The target is a peptidylprolyl isomerase, shown here as the stretch that was modelled: IGFEEDTIAKNRTGTQPTATSNVTVAYKGYFTNGTTFDQSDSAGISFGLNQVIKGWTEGIPHFKTGGSGILLVPSHLGYGNNAMGPIPGGSALIFDVKLISVN
The binder is a nanobody, numbered sequentially along its chain, and the starting reference is: QVQLVEYGGGSVQAGGYLRLSCVASGSISSLSYMGWYRQAPGKERELVASITSYGTTNYADSVKGRFTISRDNAKNTVYLQMNSLKPEDTAVYYCAAGPLIYVPEEYWGQGTQVTVSS
Every structure and binding effect described here was computed rather than measured; plausible as they may be, they remain predictions.

The first variant was I101R/E106N, with both replacements in the third CDR. Once scored, it was predicted to be severely detrimental, so the reference stayed as it was. In the reference, the binder's Ile101 sat among the target's Tyr27, Phe47, Val52, Trp56 and Phe95, and its backbone hydrogen-bonded to Ile53 and Tyr79. Glu106 lay against the target's Met84. Neither new side chain could be placed reliably. A long, charged arginine probably suits that greasy pocket poorly, though the pair was not separated.

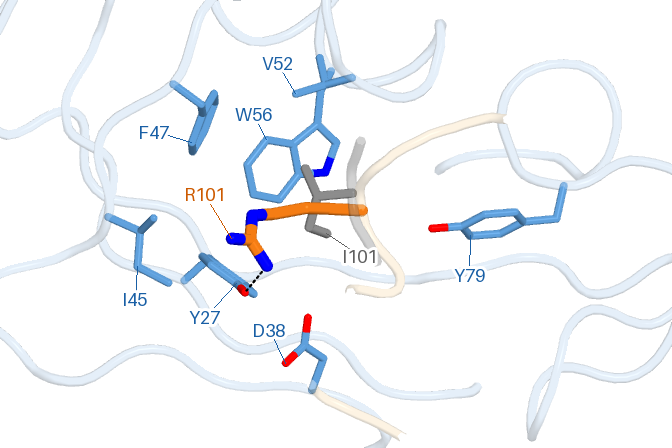
Close-up of I101R, with the old side chain in gray, the new one in orange and the target's residues, including Tyr27, Phe47, Val52 and Trp56, in blue. Dashes in these pictures mark polar contacts in a single prediction; some don't hold up in repeat predictions, and the text doesn't count them.

Next came L100K/I101L, two neighbours in CDR3. With this variant adopted, the binder was predicted to bind the target far more loosely, and the reference was kept. Leu100 had packed on the target's Asp38 and Pro86, beside the buried Ile101. The model gave no trustworthy position for either replacement. Lysine puts a charge where a greasy side chain had been, which may have hurt, but the I101L change could equally have contributed.

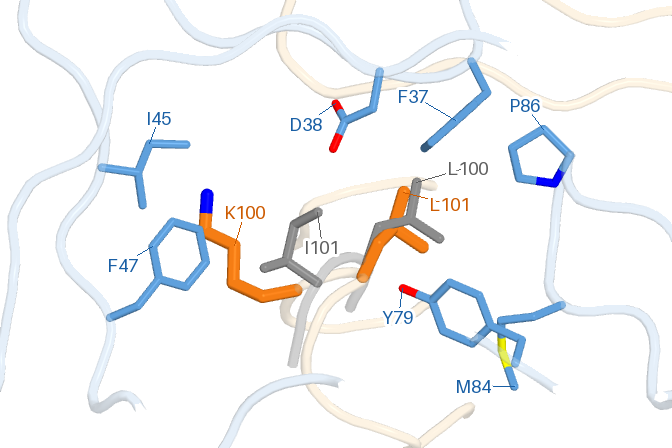
Close-up of L100K and I101L, with the variant laid onto the earlier design's pose, near the target's Asp38, Phe47, Tyr79 and Pro86.

The Y33D/L100I variant paired a CDR1 replacement with one in CDR3. Following Y33D/L100I, this binder was expected to bind the target much more weakly, and it was set aside. Tyr33 had lain across the target's Met84, Gly85 and Pro86, while Leu100 touched Asp38 and Pro86. Neither new residue was placed with confidence. Aspartate lacks the aromatic ring that covered this surface, a likely cost, although L100I was changed at the same time.

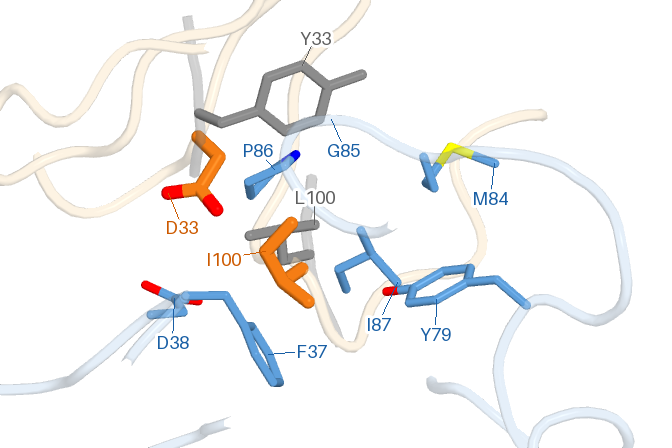
Close-up of Y33D and L100I, with the target's Asp38, Met84, Gly85 and Pro86 among the residues drawn.

Y54H/L100A changed CDR2 and CDR3 together. The variant was scored, and the prediction was detrimental, though less severely so; the reference did not change. Tyr54 had packed on the target's Gln39, Ser40, Asp41 and Ile45, and Leu100 on Asp38 and Pro86. The new side chains had no dependable placement. Alanine is much smaller than leucine and may simply have left that contact unfilled, but the share due to Y54H is unknown.

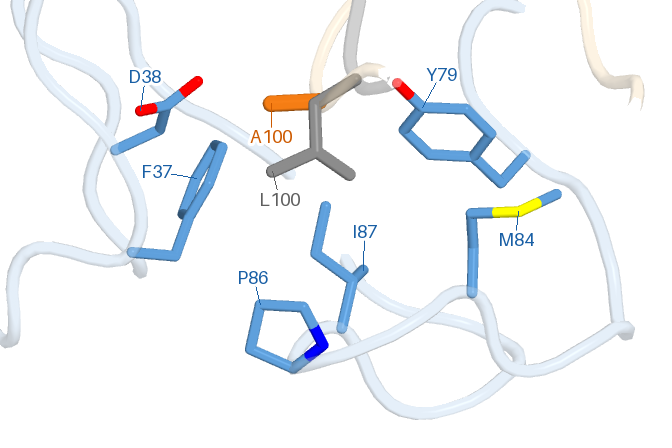
Close-up of L100A, with the target's Phe37, Asp38, Met84 and Pro86 among the residues drawn.

S32K/Y33W/V103E made two replacements in CDR1 and one in CDR3. With this variant adopted, the binder was predicted to bind the target far more tightly, and all three replacements were carried forward. Ser32 had hydrogen-bonded to the target's Asp38; Lys32 formed a salt bridge with it. Trp33 covered the same Met84, Gly85 and Pro86 as the tyrosine had, and Glu103 kept the backbone pairing with Gln51. Opposite charges at Lys32 and Asp38 offer one plausible reason, but no single replacement can claim the gain.

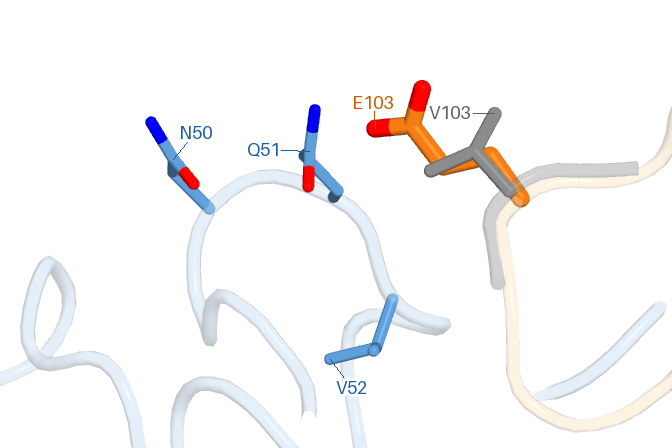
Close-up of V103E, with the target's Asn50, Gln51 and Val52.

On this new reference, Y54W/I101Y/Y102H altered CDR2 and two adjacent CDR3 positions. Following Y54W/I101Y/Y102H, the binder was modelled as binding the target much more weakly, so none of it was kept. Tyr54 now packed on the target's Thr36 and Gln39, and Ile101 still filled its pocket. Tyr102 touched Phe47 and Gln51, with its side chain hydrogen-bonded to the backbone of Ser46. None of the replacements had a reliable position. Tyrosine is bulkier than isoleucine and may have crowded the pocket, but three changes were made at once.

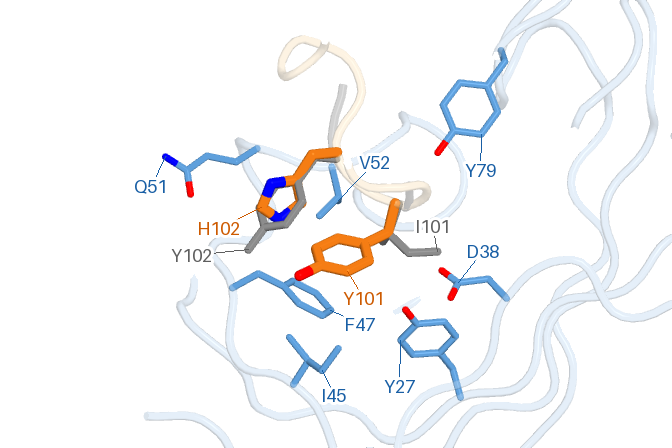
Close-up of I101Y and Y102H, with the target's Tyr27, Phe47, Gln51 and Val52 among the residues drawn.

The Y54W/L100F/P104Q variant again combined CDR2 and CDR3. Its score was predicted to be detrimental, and the reference stood. Trp54 reached the target's Phe37, Asp38 and Gln39, and Phe100 touched more residues than Leu100 had, adding Phe37, Met84 and Pro86 to Asp38 and Ile87. Gln104, however, lost the packing of Pro104 on Tyr79. That loss may have mattered; the added contacts at 54 and 100 evidently did not make up the difference.

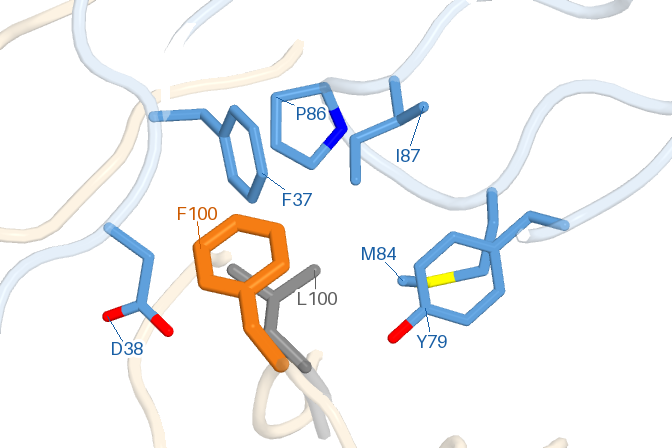
Close-up of L100F, with the target's Phe37, Asp38, Met84, Pro86 and Ile87 among the residues drawn.

W33A/T56R placed one replacement in CDR1 and one in CDR2. With it adopted, the binder was predicted to bind the target far more loosely, and it was dropped. Trp33 had packed on the target's Met84, Gly85 and Pro86, and the side chain of Thr56 had hydrogen-bonded to the backbone of Thr36. Neither new residue settled into a credible position. Losing the large aromatic side chain for alanine is a reasonable suspect, though arginine's size and charge at 56 may also have counted.

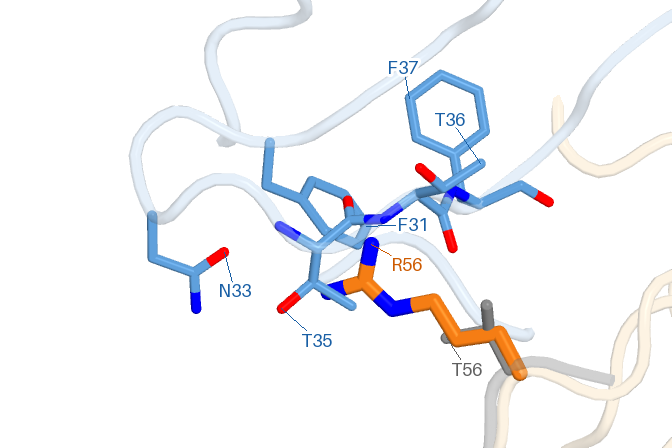
Close-up of T56R, with the variant laid onto the earlier design's pose, near the target's Phe31, Asn33, Thr35, Thr36 and Phe37.

S53N/E106M touched CDR2 and the end of CDR3. Following S53N/E106M, the binder was expected to bind the target more strongly, and both replacements joined the reference. The contacts at these positions do not explain it: residue 53 had no steady partner before or after, and Met106 lost even the marginal contact Glu106 had with Met84 and Gly85. Changes appeared elsewhere, where the binder's Asn58 gained a side-chain hydrogen bond to the backbone of the target's Gly85 and packing on Pro88.

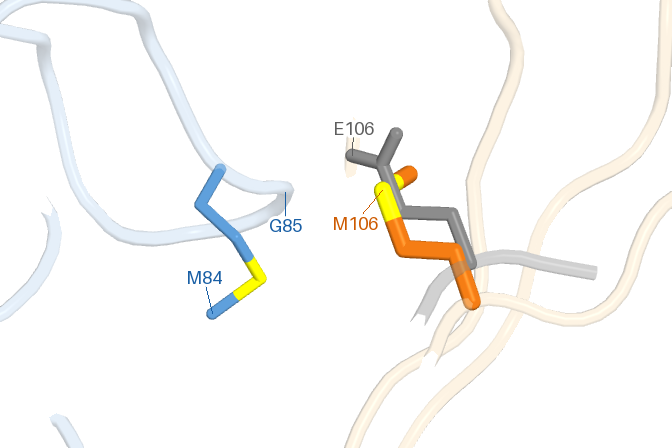
Close-up of E106M, with the target's Met84 and Gly85.

T52V/L100I/E103D were three conservative-looking replacements, one in CDR2 and two in CDR3. Scored together, they were predicted to be strongly detrimental, and the reference was unchanged. Val52 still packed on the target's Pro86, and Asp103 kept its backbone pairing with Gln51. Ile100 shifted from Ile87 toward Phe37, and Thr56 lost its hydrogen bond to the backbone of Thr36. These losses may have contributed, but the trio does not show which replacement caused them.

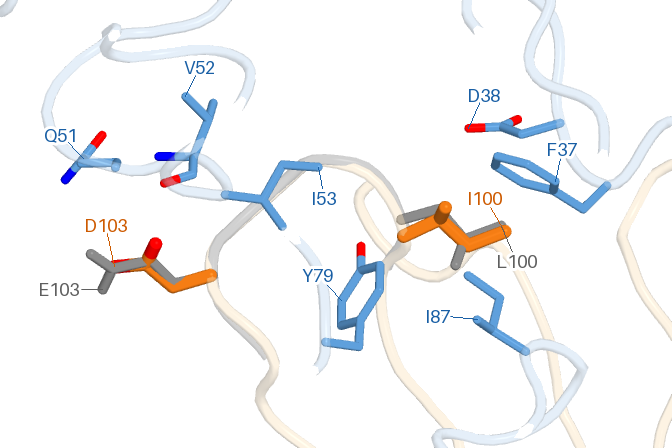
Close-up of L100I and E103D, with the target's Phe37, Asp38, Gln51 and Ile87 among the residues drawn.

L100I was then tried alone. With this variant adopted, the binder was predicted to bind the target more loosely, so Leu100 remained. The leucine had packed on the target's Asp38, Pro86 and Ile87; isoleucine kept Asp38, gained Phe37 and lost the other two. The two side chains are equal in size but branch differently, so shape probably matters here. The drop was smaller than for the triple variant, suggesting that T52V, E103D or both added to that harm.

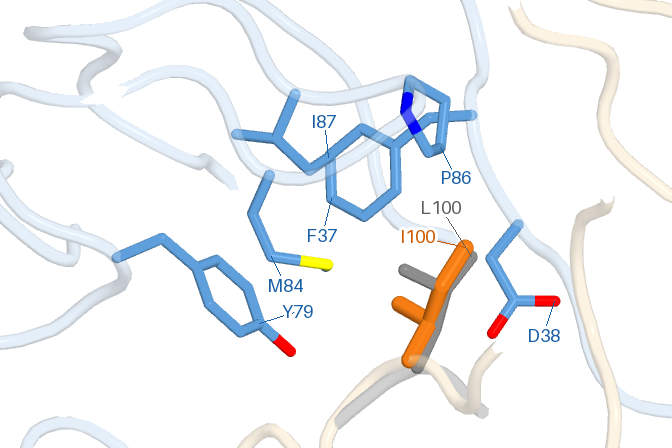
Close-up of L100I, with the target's Phe37, Asp38, Pro86 and Ile87 among the residues drawn.

N58T/P104S paired a CDR2 position with one in CDR3. Following N58T/P104S, the binder was modelled as binding the target much more weakly, and neither replacement was retained. Asn58 had hydrogen-bonded through its side chain to the backbone of the target's Gly85 and packed on Pro86 and Pro88; Thr58 kept only a marginal touch on Pro86. Ser104 lost the packing on Tyr79. Both smaller side chains gave up contact, which probably explains the result, in unknown proportions.

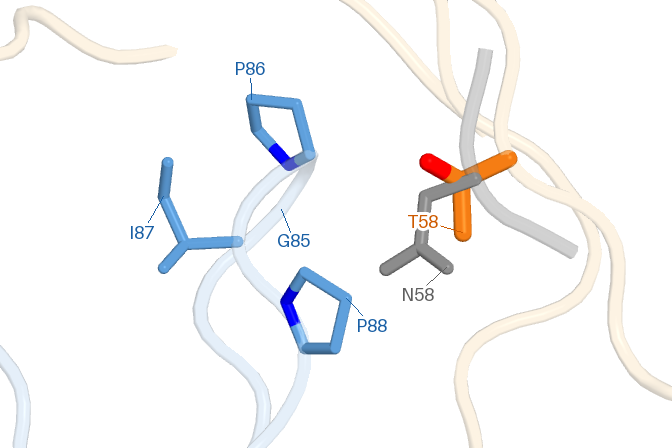
Close-up of N58T, with the target's Gly85, Pro86, Ile87 and Pro88.

I101S tested the buried CDR3 position by itself. The variant was scored and predicted to be severely detrimental, so Ile101 stayed. Serine kept contact with the target's Tyr27 and Phe95 and gained a hydrogen bond to Asp38, but lost Phe47, Val52, Trp56 and the backbone pairing with Ile53. A small polar side chain most likely leaves this greasy pocket poorly filled.

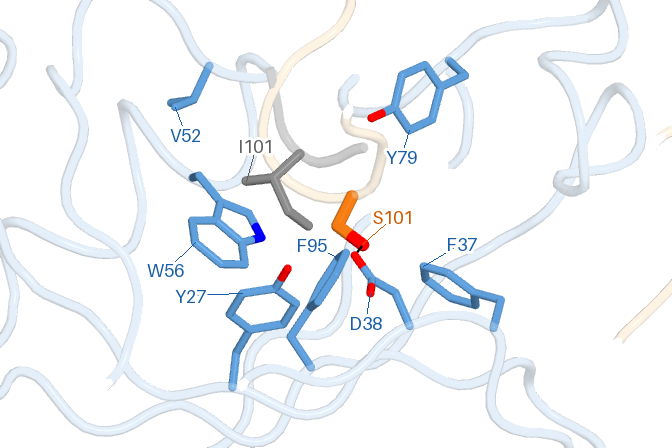
Close-up of I101S, with the target's Tyr27, Val52, Trp56 and Phe95 among the residues drawn.

Y54L was another single replacement, in CDR2. With this variant adopted, the binder was predicted to bind the target more tightly, and Leu54 entered the reference. Tyr54 had packed on the target's Asp38 and Gln39 and hydrogen-bonded to the backbone of Gln39; Leu54 kept only the packing on Asp38. Fewer contacts came with a better prediction, and the contacts do not say why.

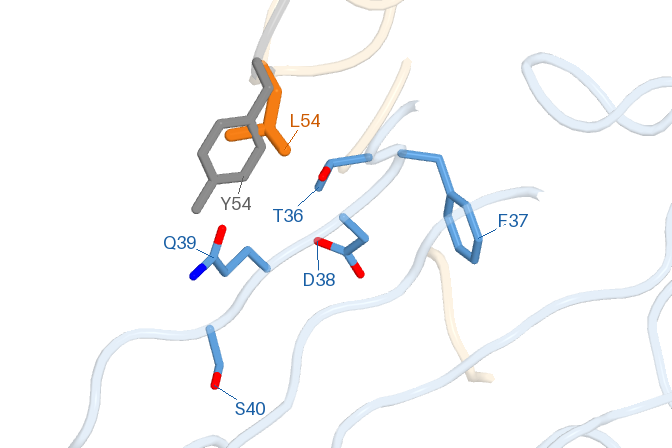
Close-up of Y54L, with the target's Thr36, Phe37, Asp38, Gln39 and Ser40.

L54N/N58M/L100F changed two CDR2 positions and one in CDR3. Following L54N/N58M/L100F, the binder was expected to bind the target far more weakly, and the reference held. Asn54 had no steady contact with the target. Met58 still packed on Pro86 and Pro88 but lost the hydrogen bond to the backbone of Gly85. Phe100 again gained Phe37, Met84 and Pro86. The missing polar contact at 58 may have contributed, though the three effects cannot be separated.

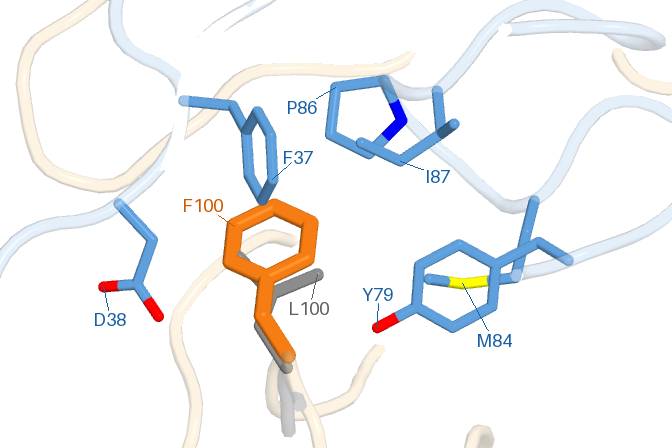
Close-up of L100F, with the target's Phe37, Asp38, Met84, Pro86 and Ile87 among the residues drawn.

W33Y/S50N/L54D put the starting tyrosine back in CDR1 and changed two CDR2 positions. Once scored, the variant was predicted to be strongly detrimental, and it was not adopted. Trp33 had packed on the target's Met84, Gly85 and Pro86, Ser50 had hydrogen-bonded to the backbone of Gly85, and Leu54 had rested on Asp38. None of the new side chains was placed reliably. An aspartate at 54 would bring a second negative charge near Asp38, a possible source of trouble among three changes.

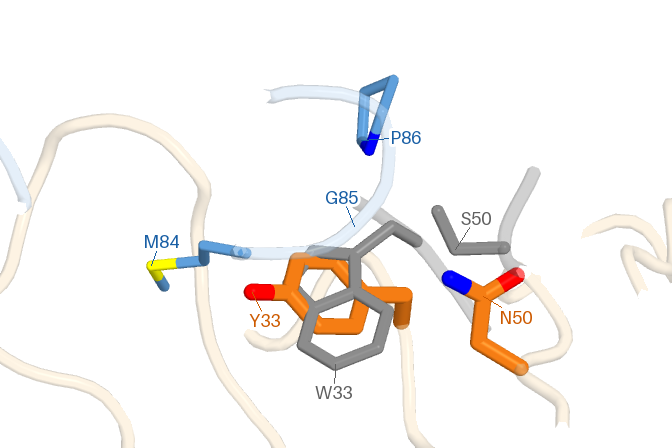
Close-up of W33Y and S50N, with the target's Met84, Gly85 and Pro86.

The best design overall was therefore the Y54L variant, which carries S32K, Y33W, S53N, Y54L, V103E and E106M relative to the start and was predicted to bind far more strongly than it: QVQLVEYGGGSVQAGGYLRLSCVASGSISSLKWMGWYRQAPGKERELVASITNLGTTNYADSVKGRFTISRDNAKNTVYLQMNSLKPEDTAVYYCAAGPLIYEPEMYWGQGTQVTVSS

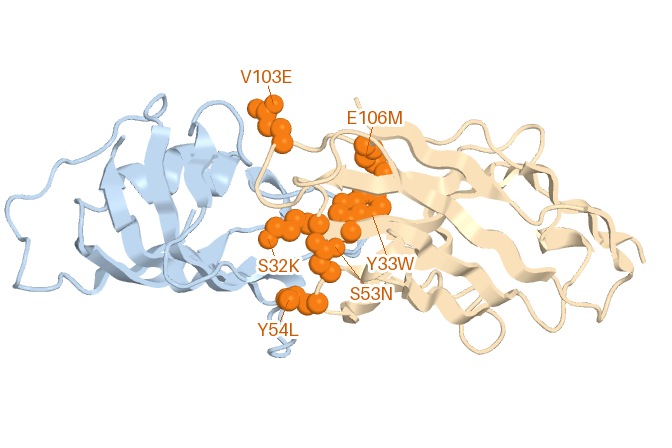
The whole final complex, with the target in pale blue, the binder in pale orange and the side chains that differ from the start as orange spheres.

What the predictions favor is, above all, a greasy side chain of the right size at binder position 101, buried among the target's Tyr27, Phe47, Val52, Trp56 and Phe95. Isoleucine served best; serine failed alone, and arginine, leucine and tyrosine failed in company. Position 100 wants leucine against Asp38 and Ile87. Isoleucine was worse by itself, and lysine, alanine and phenylalanine never appeared in a successful variant.

Around that core, an aromatic residue at 33, preferably tryptophan, suits Met84, Gly85 and Pro86, and a lysine at 32 can pair with Asp38, though both arrived together with V103E. Asn58 and Ser50 are worth keeping for their hydrogen bonds to the backbone of Gly85, Thr56 for its bond to that of Thr36, and Pro104 for its packing on Tyr79; the evidence for each comes only from combined replacements. At 54, leucine was favored over tyrosine, while polar or acidic substitutes fared badly in combinations.

The main things to avoid are charge or polarity in the pocket at 101, and trading a well-fitted side chain for one that merely touches more of the target.